Nanobody variants against an ECF-subfamily sigma-70 factor

The target was an RNA polymerase sigma-70 factor, ECF subfamily, from Nannocystis.

Target sequence: MRAVDDERELLRRWREGDLTAGNALFERHFDGLYRFFAGKVSRDVEDLIQQTMLACVEGRDRIAGESTSSVRAYLFGTARNVLYAHYRRHLHERFDAVHTSLEDLGPSPSRLVDEAVAARLLAAALRRIPLDLQILLELHYWEHMSHSELAAALGVTLGSVKGKLQAAKAQLRRHMADLAAGDALAELPAVDLDLDRWVAALPSLAWEVQEDRS

Starting nanobody, numbered sequentially along the chain: QVQLQESGGGLVQPGGSLRLSCAASGFTISENSMNWVRQAPGEGREWVSSIWAHIGFTYYADSVKGRFTIARDNVKNTLYLLMDSLKSDDTAVYYCARGYWFAGRRLELYDSWGQGTQVTVSS

Predicted starting complex, target first:
């Protein structure tokens, strides 16, 4: 896999009409897009990725910025919009990412990894915060998006990103504490843990991306 | 200069099988998403199948899923469509095309096309 500088060159070539560079850019981001959708829908992951990529091709000339972070911010912003439209069509017209959590929407794909109590509590707590805040945390910690990338992807002001991250973590801590209190004899290191470190580690501990290609 | 040349079409009975080939020159097939698109008489073009660049994920239209297989040979720089259980509805000119794997009927997203090979399924 080539370095970040190679991705910037791919973006330049793609904007100049080089389809091969475009395909390479989409392949580079496929795992992130799959991870984004697979944890949030039970089926149609591939179709949602296809919709996202098509929208990015159609919006190529509108992608702002001079770096590869602009493509990534656009890709995940588009993926978020595709996900929200999916929920509005298939689950509830009353869907509202500011107030609706993933837990409110139903069961998640199965996890195959048996993890420490802290990891299980963290994964459960993530599903209980509003979906827009869950996405913000995931993009920041799992996809390593900067505050400027998050602002672009999620349609929020750059100045609000820090506050939104802190609010999301505060809600996450509250739900972890509530879940831990429900286990009177649990030795629950999650309430004493560096939350940033545990959130960042969670994809390697809790989620499995299933590739089922026929 | 980018060139795509299909071959392997012909007349076949319902239930029969064919293998289409698409020889590519001027570019590396594994670095591109490659597609099969077909056009029945009097119809618009219909996306059939795609194989994605590098990692090689494959995708199929519902009408052919389970019956057709897309594959590539990176040494020969050749794309294939293995067609089984052919039906009269599969009668069409089959085109090999380079483009985004999600292009579908959006012809503007394909940048290179072969000349096509005729597949006819009749008793």
């Amino acid at each position: 896999m080539r370095a970040v500088d190679d991705e910037r060159e791919l973006l330049r070539r793609w904007r100049e009409g080089d389809l091969t560079a475009g395909n390479a850019l989409f392949e580079r981001h496929f795992d992130g897009l799959y991870r984004f959708f697979a944890g949030k829908v039970s089926r149609d992951v591939e179709d949602l990725i296809q919709q996202t990529m098509l929208a990015c091709v159609e919006g190529r000339d509108r992608i702002a910025g001079e770096s590869t972070s602009s493509v990534r911010a656009y890709l995940f912003g588009t993926a978020r919009n595709v996900l929200y439209a999916h929920y509005r069509r298939h689950l509830h017209e009353r869907f509202d990412a500011v107030h609706t959590s993933l837990e409110d929407l139903g069961p998640s794909p199965s996890r195959l990894v048996d993890e420490a109590v802290a990891a299980r509590l963290l994964a459960a707590a993530l599903r209980r915060i509003p979906l827009d805040l869950q996405i913000l945390l995931e993009l920041h910690y799992w996809e390593h998006m900067s505050h400027s990338e998050l602002a672009a992807a999620l349609g929020v002001t750059l100045g609000s990103v820090k506050g939104k991250l802190q609010a999301a973590k505060a809600q996450l801590r509250r739900h972890m504490a509530d879940l831990a209190a429900g286990d009177a004899l649990a030795e629950l290191p999650a309430v004493d843990l560096d939350l940033d470190r545990w959130v960042a580690a969670l994809p390697s501990l809790a989620w499995e991306v299933q590739e089922d290609r026929s | 200069q980018v060139q795509l040349q299909e071959s392997g079409g012909g007349l076949v009975q319902p239930g029969g099988s064919l293998r289409l080939s698409c020889a590519a020159s001027g570019f590396t097939i594994s670095e591109n998403s490659m597609n099969w698109v077909r056009q029945a008489p009097g119809e618009g073009r219909e996306w059939v199948s795609s194989i994605w660049a590098h990692i090689g994920f494959t995708y199929y239209a519902d009408s052919v899923k389970g019956r057709f297989t897309i594959a590539r040979d990176n040494v020969k720089n050749t794309l294939y469509l293995l067609m089984d259980s052919l039906k009269s509805d599969d009668t069409a000119v089959y085109y090999c095309a380079r483009g985004y794997w999600f292009a579908g009927r959006r012809l503007e997203l394909y940048d290179s096309w072969g000349q096509g090979t005729q597949v006819t399924v009749s008793s």

All structures and binding effects below are computed predictions that only experiments could confirm.

Round 1. The swaps H54R and I55R were made in CDR2. H54 had rested against target E27, while I55 had no stable contact. The variant was superior by the score and became the baseline. Both arginines packed against target E27 and formed backbone hydrogen bonds with it, and R55 added a salt bridge to target D31, although binder Y59 left target E46. Positive charge probably suited this acidic stretch of helix.

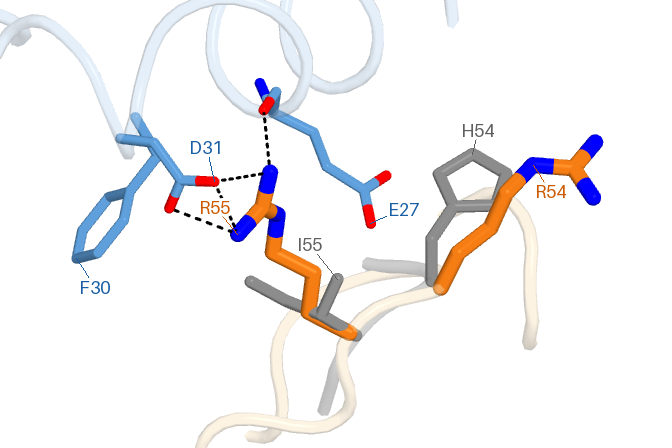
H54R and I55R beside target E27, F30 and D31, with old side chains gray, new ones orange and target residues blue. These views use one predicted model apiece and draw its polar contacts as dashes; the description keeps to bonds found in a majority of the models.

Round 2. Y100P and F102L replaced two CDR3 aromatics. Y100 had hydrogen-bonded to target W14 and R60 and touched L19, G22, F26 and V57; F102 had nestled among target F26, Q50, M53, L54 and V57. By the score, the result was far inferior to the baseline. It could not be placed reliably on the target, plausibly because both rings had filled a largely hydrophobic surface.

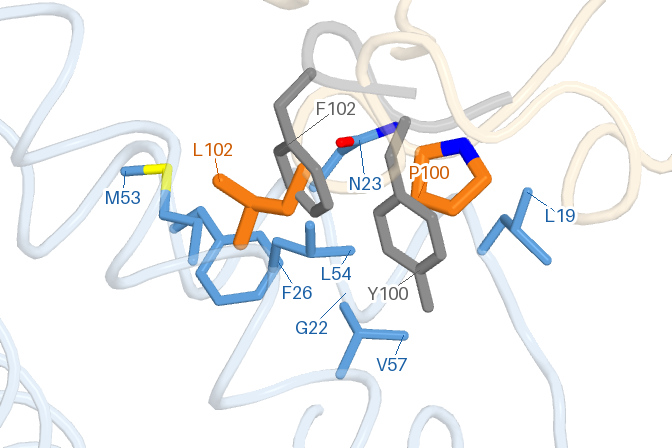
Y100P and F102L overlaid on the baseline pose, near target L19, F26, M53 and V57.

Round 3. E31D and N32H in CDR1 accompanied Y100F and R106S in CDR3. E31 had grazed target T20, N32 had hydrogen-bonded to it, Y100 had bonded to target W14 and R60, and R106 had touched target L54 and paired with E58. This combination proved far inferior. No dependable binding mode emerged; losing the tyrosine hydroxyl was one possible cause among several.

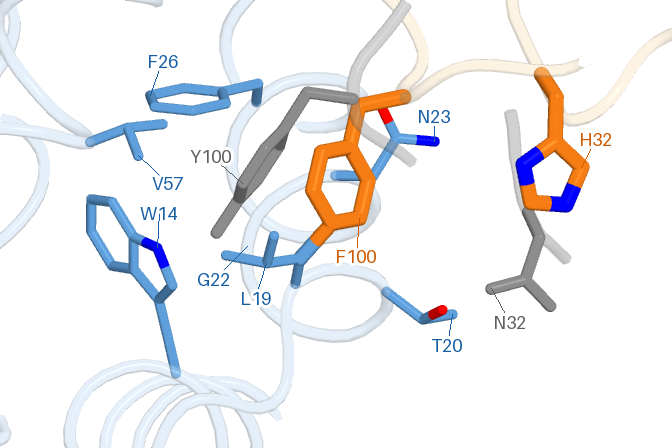
Y100F and N32H with target W14, L19, T20 and F26.

Round 4. R55G removed the side chain bridging to target D31, and F102S removed the ring lying against target F26, M53 and L54. The score placed the pair as far inferior. The modelled arrangement was uncertain, but such small residues probably replaced neither the charge pairing nor the nonpolar packing.

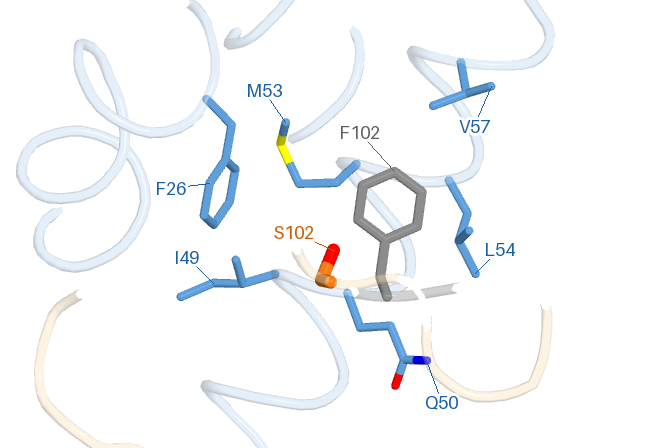
F102S among target F26, Q50, M53, L54 and V57.

Round 5. N32S, R54H, R106G and D111G altered residues that had contacted, respectively, target T20, E27, L54 with E58, and L19. The design was inferior to the baseline. Its position on the target was unresolved, and the cost may have been spread across all three loops.

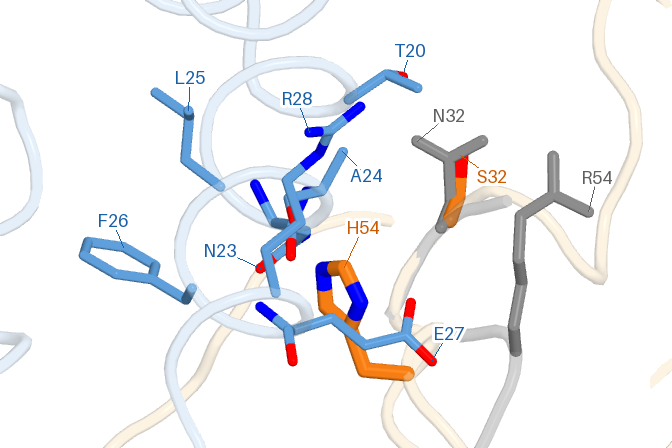
R54H and N32S overlaid on the baseline pose, near target T20, N23 and E27.

Round 6. N32V and R54F introduced nonpolar side chains where N32 had hydrogen-bonded to target T20 and R54 had engaged target E27. Superior by the score, this variant became the baseline. V32 met target L19, and F54 lay across target N23, A24 and E27. Binder E31 and W101 gained backbone hydrogen bonds with target N23, while some packing against target G22, F30 and Q50 disappeared. A flat ring may have covered this helix better than arginine, though neither swap was tested alone.

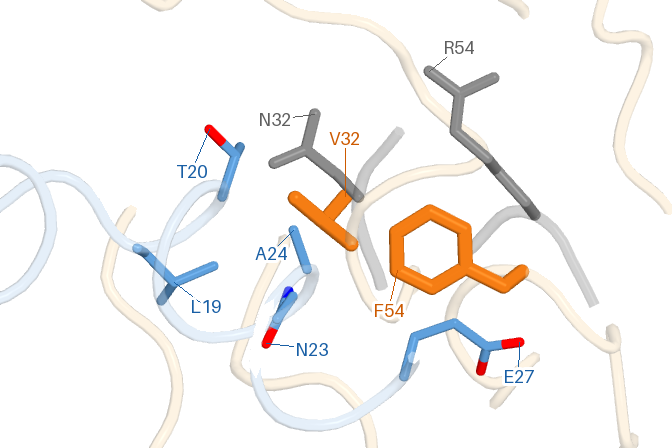
R54F and N32V with target L19, T20, N23, A24 and E27.

Round 7. In CDR1, E31D shortened a residue that had formed a backbone hydrogen bond with target N23, and V32L enlarged one touching target L19. The outcome was far inferior. D31 only brushed target T20 and N23, whereas L32 reached both as well as L19. Binder F54 lost target N23 and A24, and R55 lost its salt bridge to target E27, suggesting that the altered CDR1 disturbed the seating of CDR2.

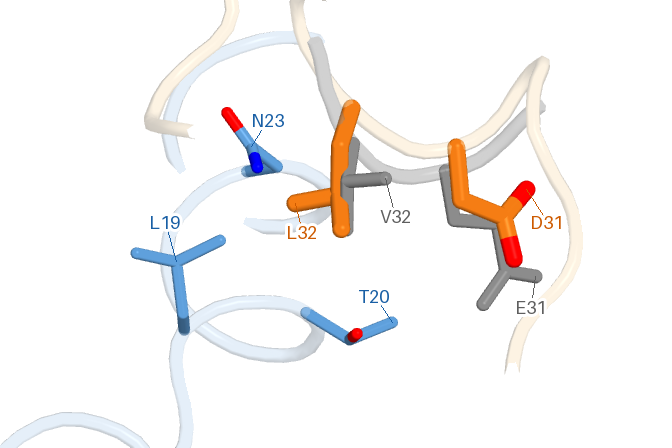
V32L and E31D beside target L19, T20 and N23.

Round 8. G99I and W101R changed CDR3 residues that had both formed backbone hydrogen bonds with target N23. W101 had also packed against target N23, E27, F30 and M53 and hydrogen-bonded to E27. Against the baseline, the variant was far inferior. No trustworthy complex was predicted. Isoleucine may not have fitted where glycine sat, or arginine may have been poorly accommodated near target F30 and M53.

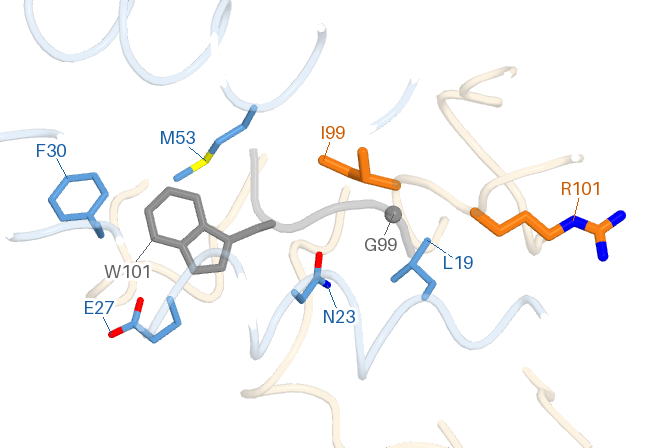
W101R and G99I overlaid on the baseline pose, near target N23, E27, F30 and M53.

Round 9. R55K was combined with G99L. R55 had leaned on target F30 and formed salt bridges with E27 and D31, while the G99 backbone had bonded to target N23. This pair was far inferior by the score and lacked a well-defined placement. Because lysine kept the charge, crowding at binder position 99 was a plausible cause, although arginine's forked tip may also have mattered.

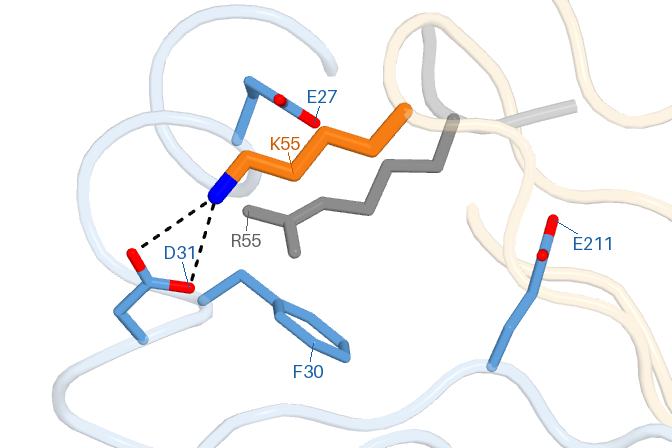
R55K with target E27, F30, D31 and E211.

Round 10. R55N replaced the partner of target E27 and D31, and R106L replaced a residue that by now only skimmed target L54. The resulting design was inferior. N55 held no lasting contact, and L106 touched target Q50. Binder F102 traded target F26 for I49, binder L109 reached target M53, and hydrogen bonds from G99 to target N23 and W101 to target E27 vanished. The added packing apparently did not repay the lost polar interactions.

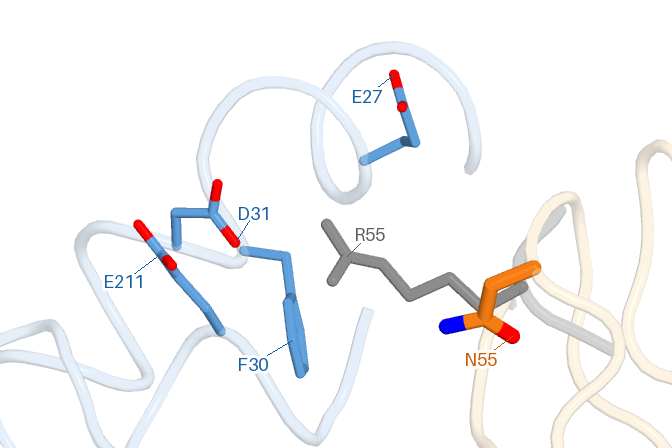
R55N beside target E27, F30, D31 and E211.

Round 11. The swaps were A53G, F54R, Y100F and R106Q. A53 and R106 had lightly contacted target N23 and L54, respectively; F54 had covered target N23, A24 and E27; and Y100 had bonded to target W14 and R60. By the score, the set was far inferior. With no reliable geometry to inspect, loss of the F54 ring or the Y100 hydroxyl seemed the likelier explanation.

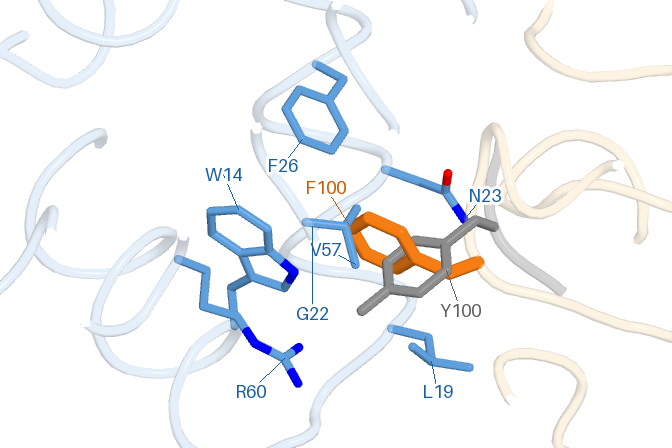
Y100F among target W14, L19, F26, V57 and R60.

Round 12. R55P and Y100F removed the groups that had paired with target E27 and D31 and hydrogen-bonded toward target W14 and R60. A far inferior variant resulted, with no clear binding mode. Every design carrying Y100F had fared poorly, consistent with a role for the hydroxyl, but the lost charge or a proline-constrained CDR2 could equally have been responsible.

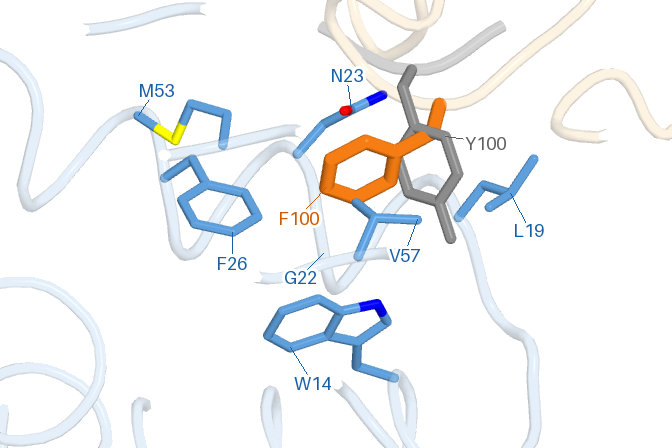
Y100F with target W14, L19, F26, M53 and V57.

Round 13. F57Y and Y100W exchanged one aromatic for another at each site. F57, in CDR2, had touched target E211, and Y100 had bonded to target W14 and R60 while packing against W14, L19, F26 and V57. The variant was inferior by the score. Y57 met target F30; W100 kept target W14, L19 and V57 but lost F26 and the hydrogen bonds. Backbone bonds with target N23 and Q50 also lapsed, as did binder D111's contact with target L19, so the larger ring may have displaced CDR3.

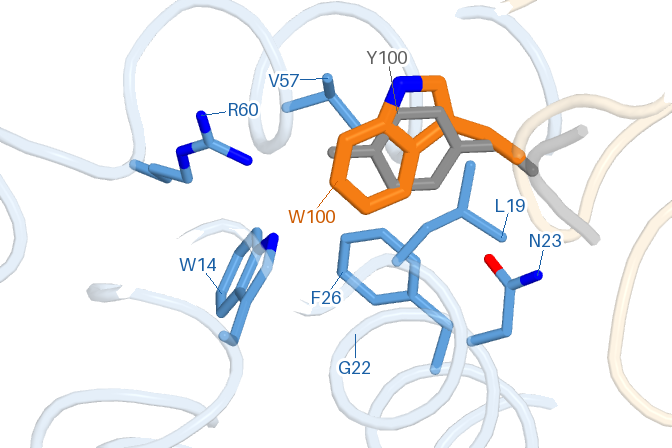
Y100W among target W14, L19, F26, V57 and R60.

Round 14. R55L put a nonpolar residue in place of the arginine bridging target E27 and D31, and Y110F changed a CDR3 residue without persistent target contact. Relative to the baseline, this was far inferior. The complex was poorly defined, most likely because leucine could not pair with the target's acids.

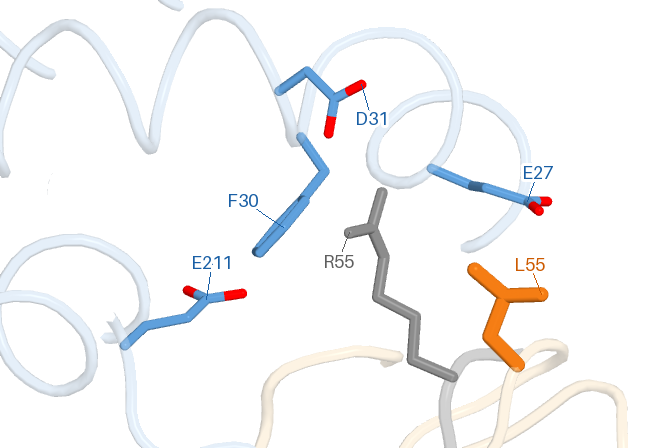
R55L with target E27, F30, D31 and E211.

Round 15. V32N and S33G in CDR1 came with W101S and R106F in CDR3. V32 had touched target L19, S33 and R106 had grazed target N23 and L54, respectively, and W101 had spanned target N23, E27, F30 and M53. The combination was superior by the score and became the baseline. N32 hydrogen-bonded to target T20, G33 stayed marginal, S101 made both backbone and side-chain bonds with target N23, and F106 packed against target L54. Binder W52, A53 and F57 gained target M53, N23 and F30, respectively, while binder E31 lost its bond to target N23 and L109 left target L54. The smaller residue at 101 may have let CDR2 settle closer, but no swap was isolated.

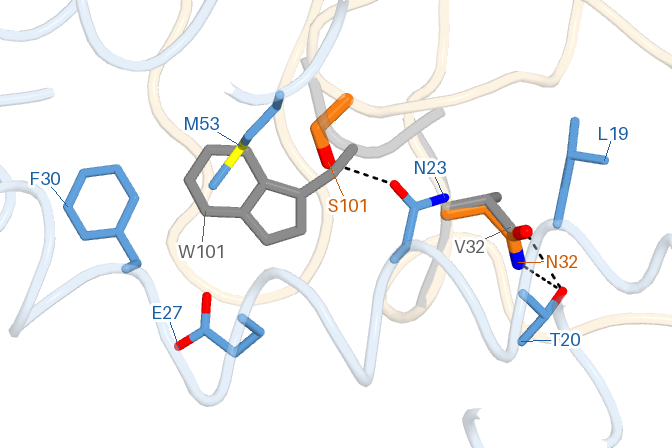
W101S and V32N with target L19, T20, N23, E27, F30 and M53.

Round 16. G33H enlarged a residue in faint contact with target N23, and F54N replaced the ring covering target N23, A24 and E27. The pair came out far inferior. No convincing placement was found; histidine may have crowded the helix, and asparagine probably offered less packing surface.

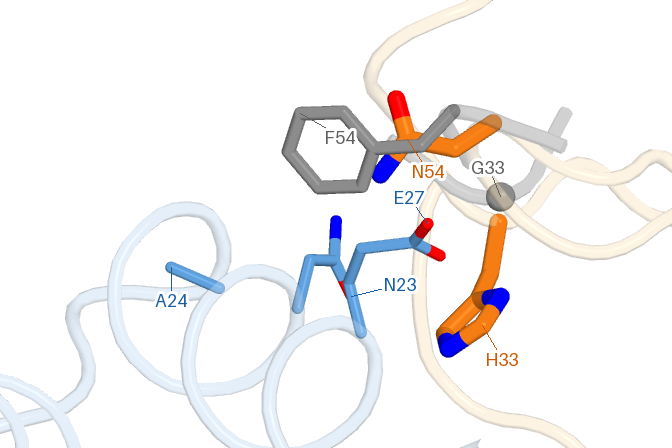
F54N and G33H beside target N23, A24 and E27.

The best design was that of round 15, which built on rounds 1 and 6 and differed from the start by S33G, H54F, I55R, W101S and R106F. It was far superior to the start by the score, and its interface was predicted with moderate confidence.

Final sequence: QVQLQESGGGLVQPGGSLRLSCAASGFTISENGMNWVRQAPGEGREWVSSIWAFRGFTYYADSVKGRFTIARDNVKNTLYLLMDSLKSDDTAVYYCARGYSFAGRFLELYDSWGQGTQVTVSS

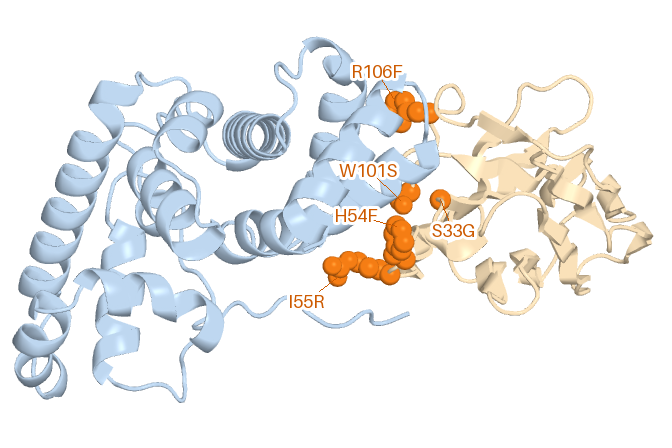
The final complex, with the target pale blue, the binder pale orange and side chains differing from the start as orange spheres.

Overall, the predictions favored CDR3 aromatics against the target's nonpolar helical surface: tyrosine at 100, hydrogen-bonding to target W14 and R60, and phenylalanine at 102 among target F26, M53, L54 and V57, with binder F106 also on L54. In CDR2 they favored phenylalanine at 54 across target N23, A24 and E27, arginine at 55 for target E27 and D31, and the rings of W52 and F57 against target F30. Near target T20 and N23, the preferred binder residues were small or polar: N32, G33, G99 and S101. The predictions disfavored bulk at binder positions 32, 33 and 99, and replacement of R55, Y100 or F102. Because swaps always came in groups, these preferences for individual positions remained inferences.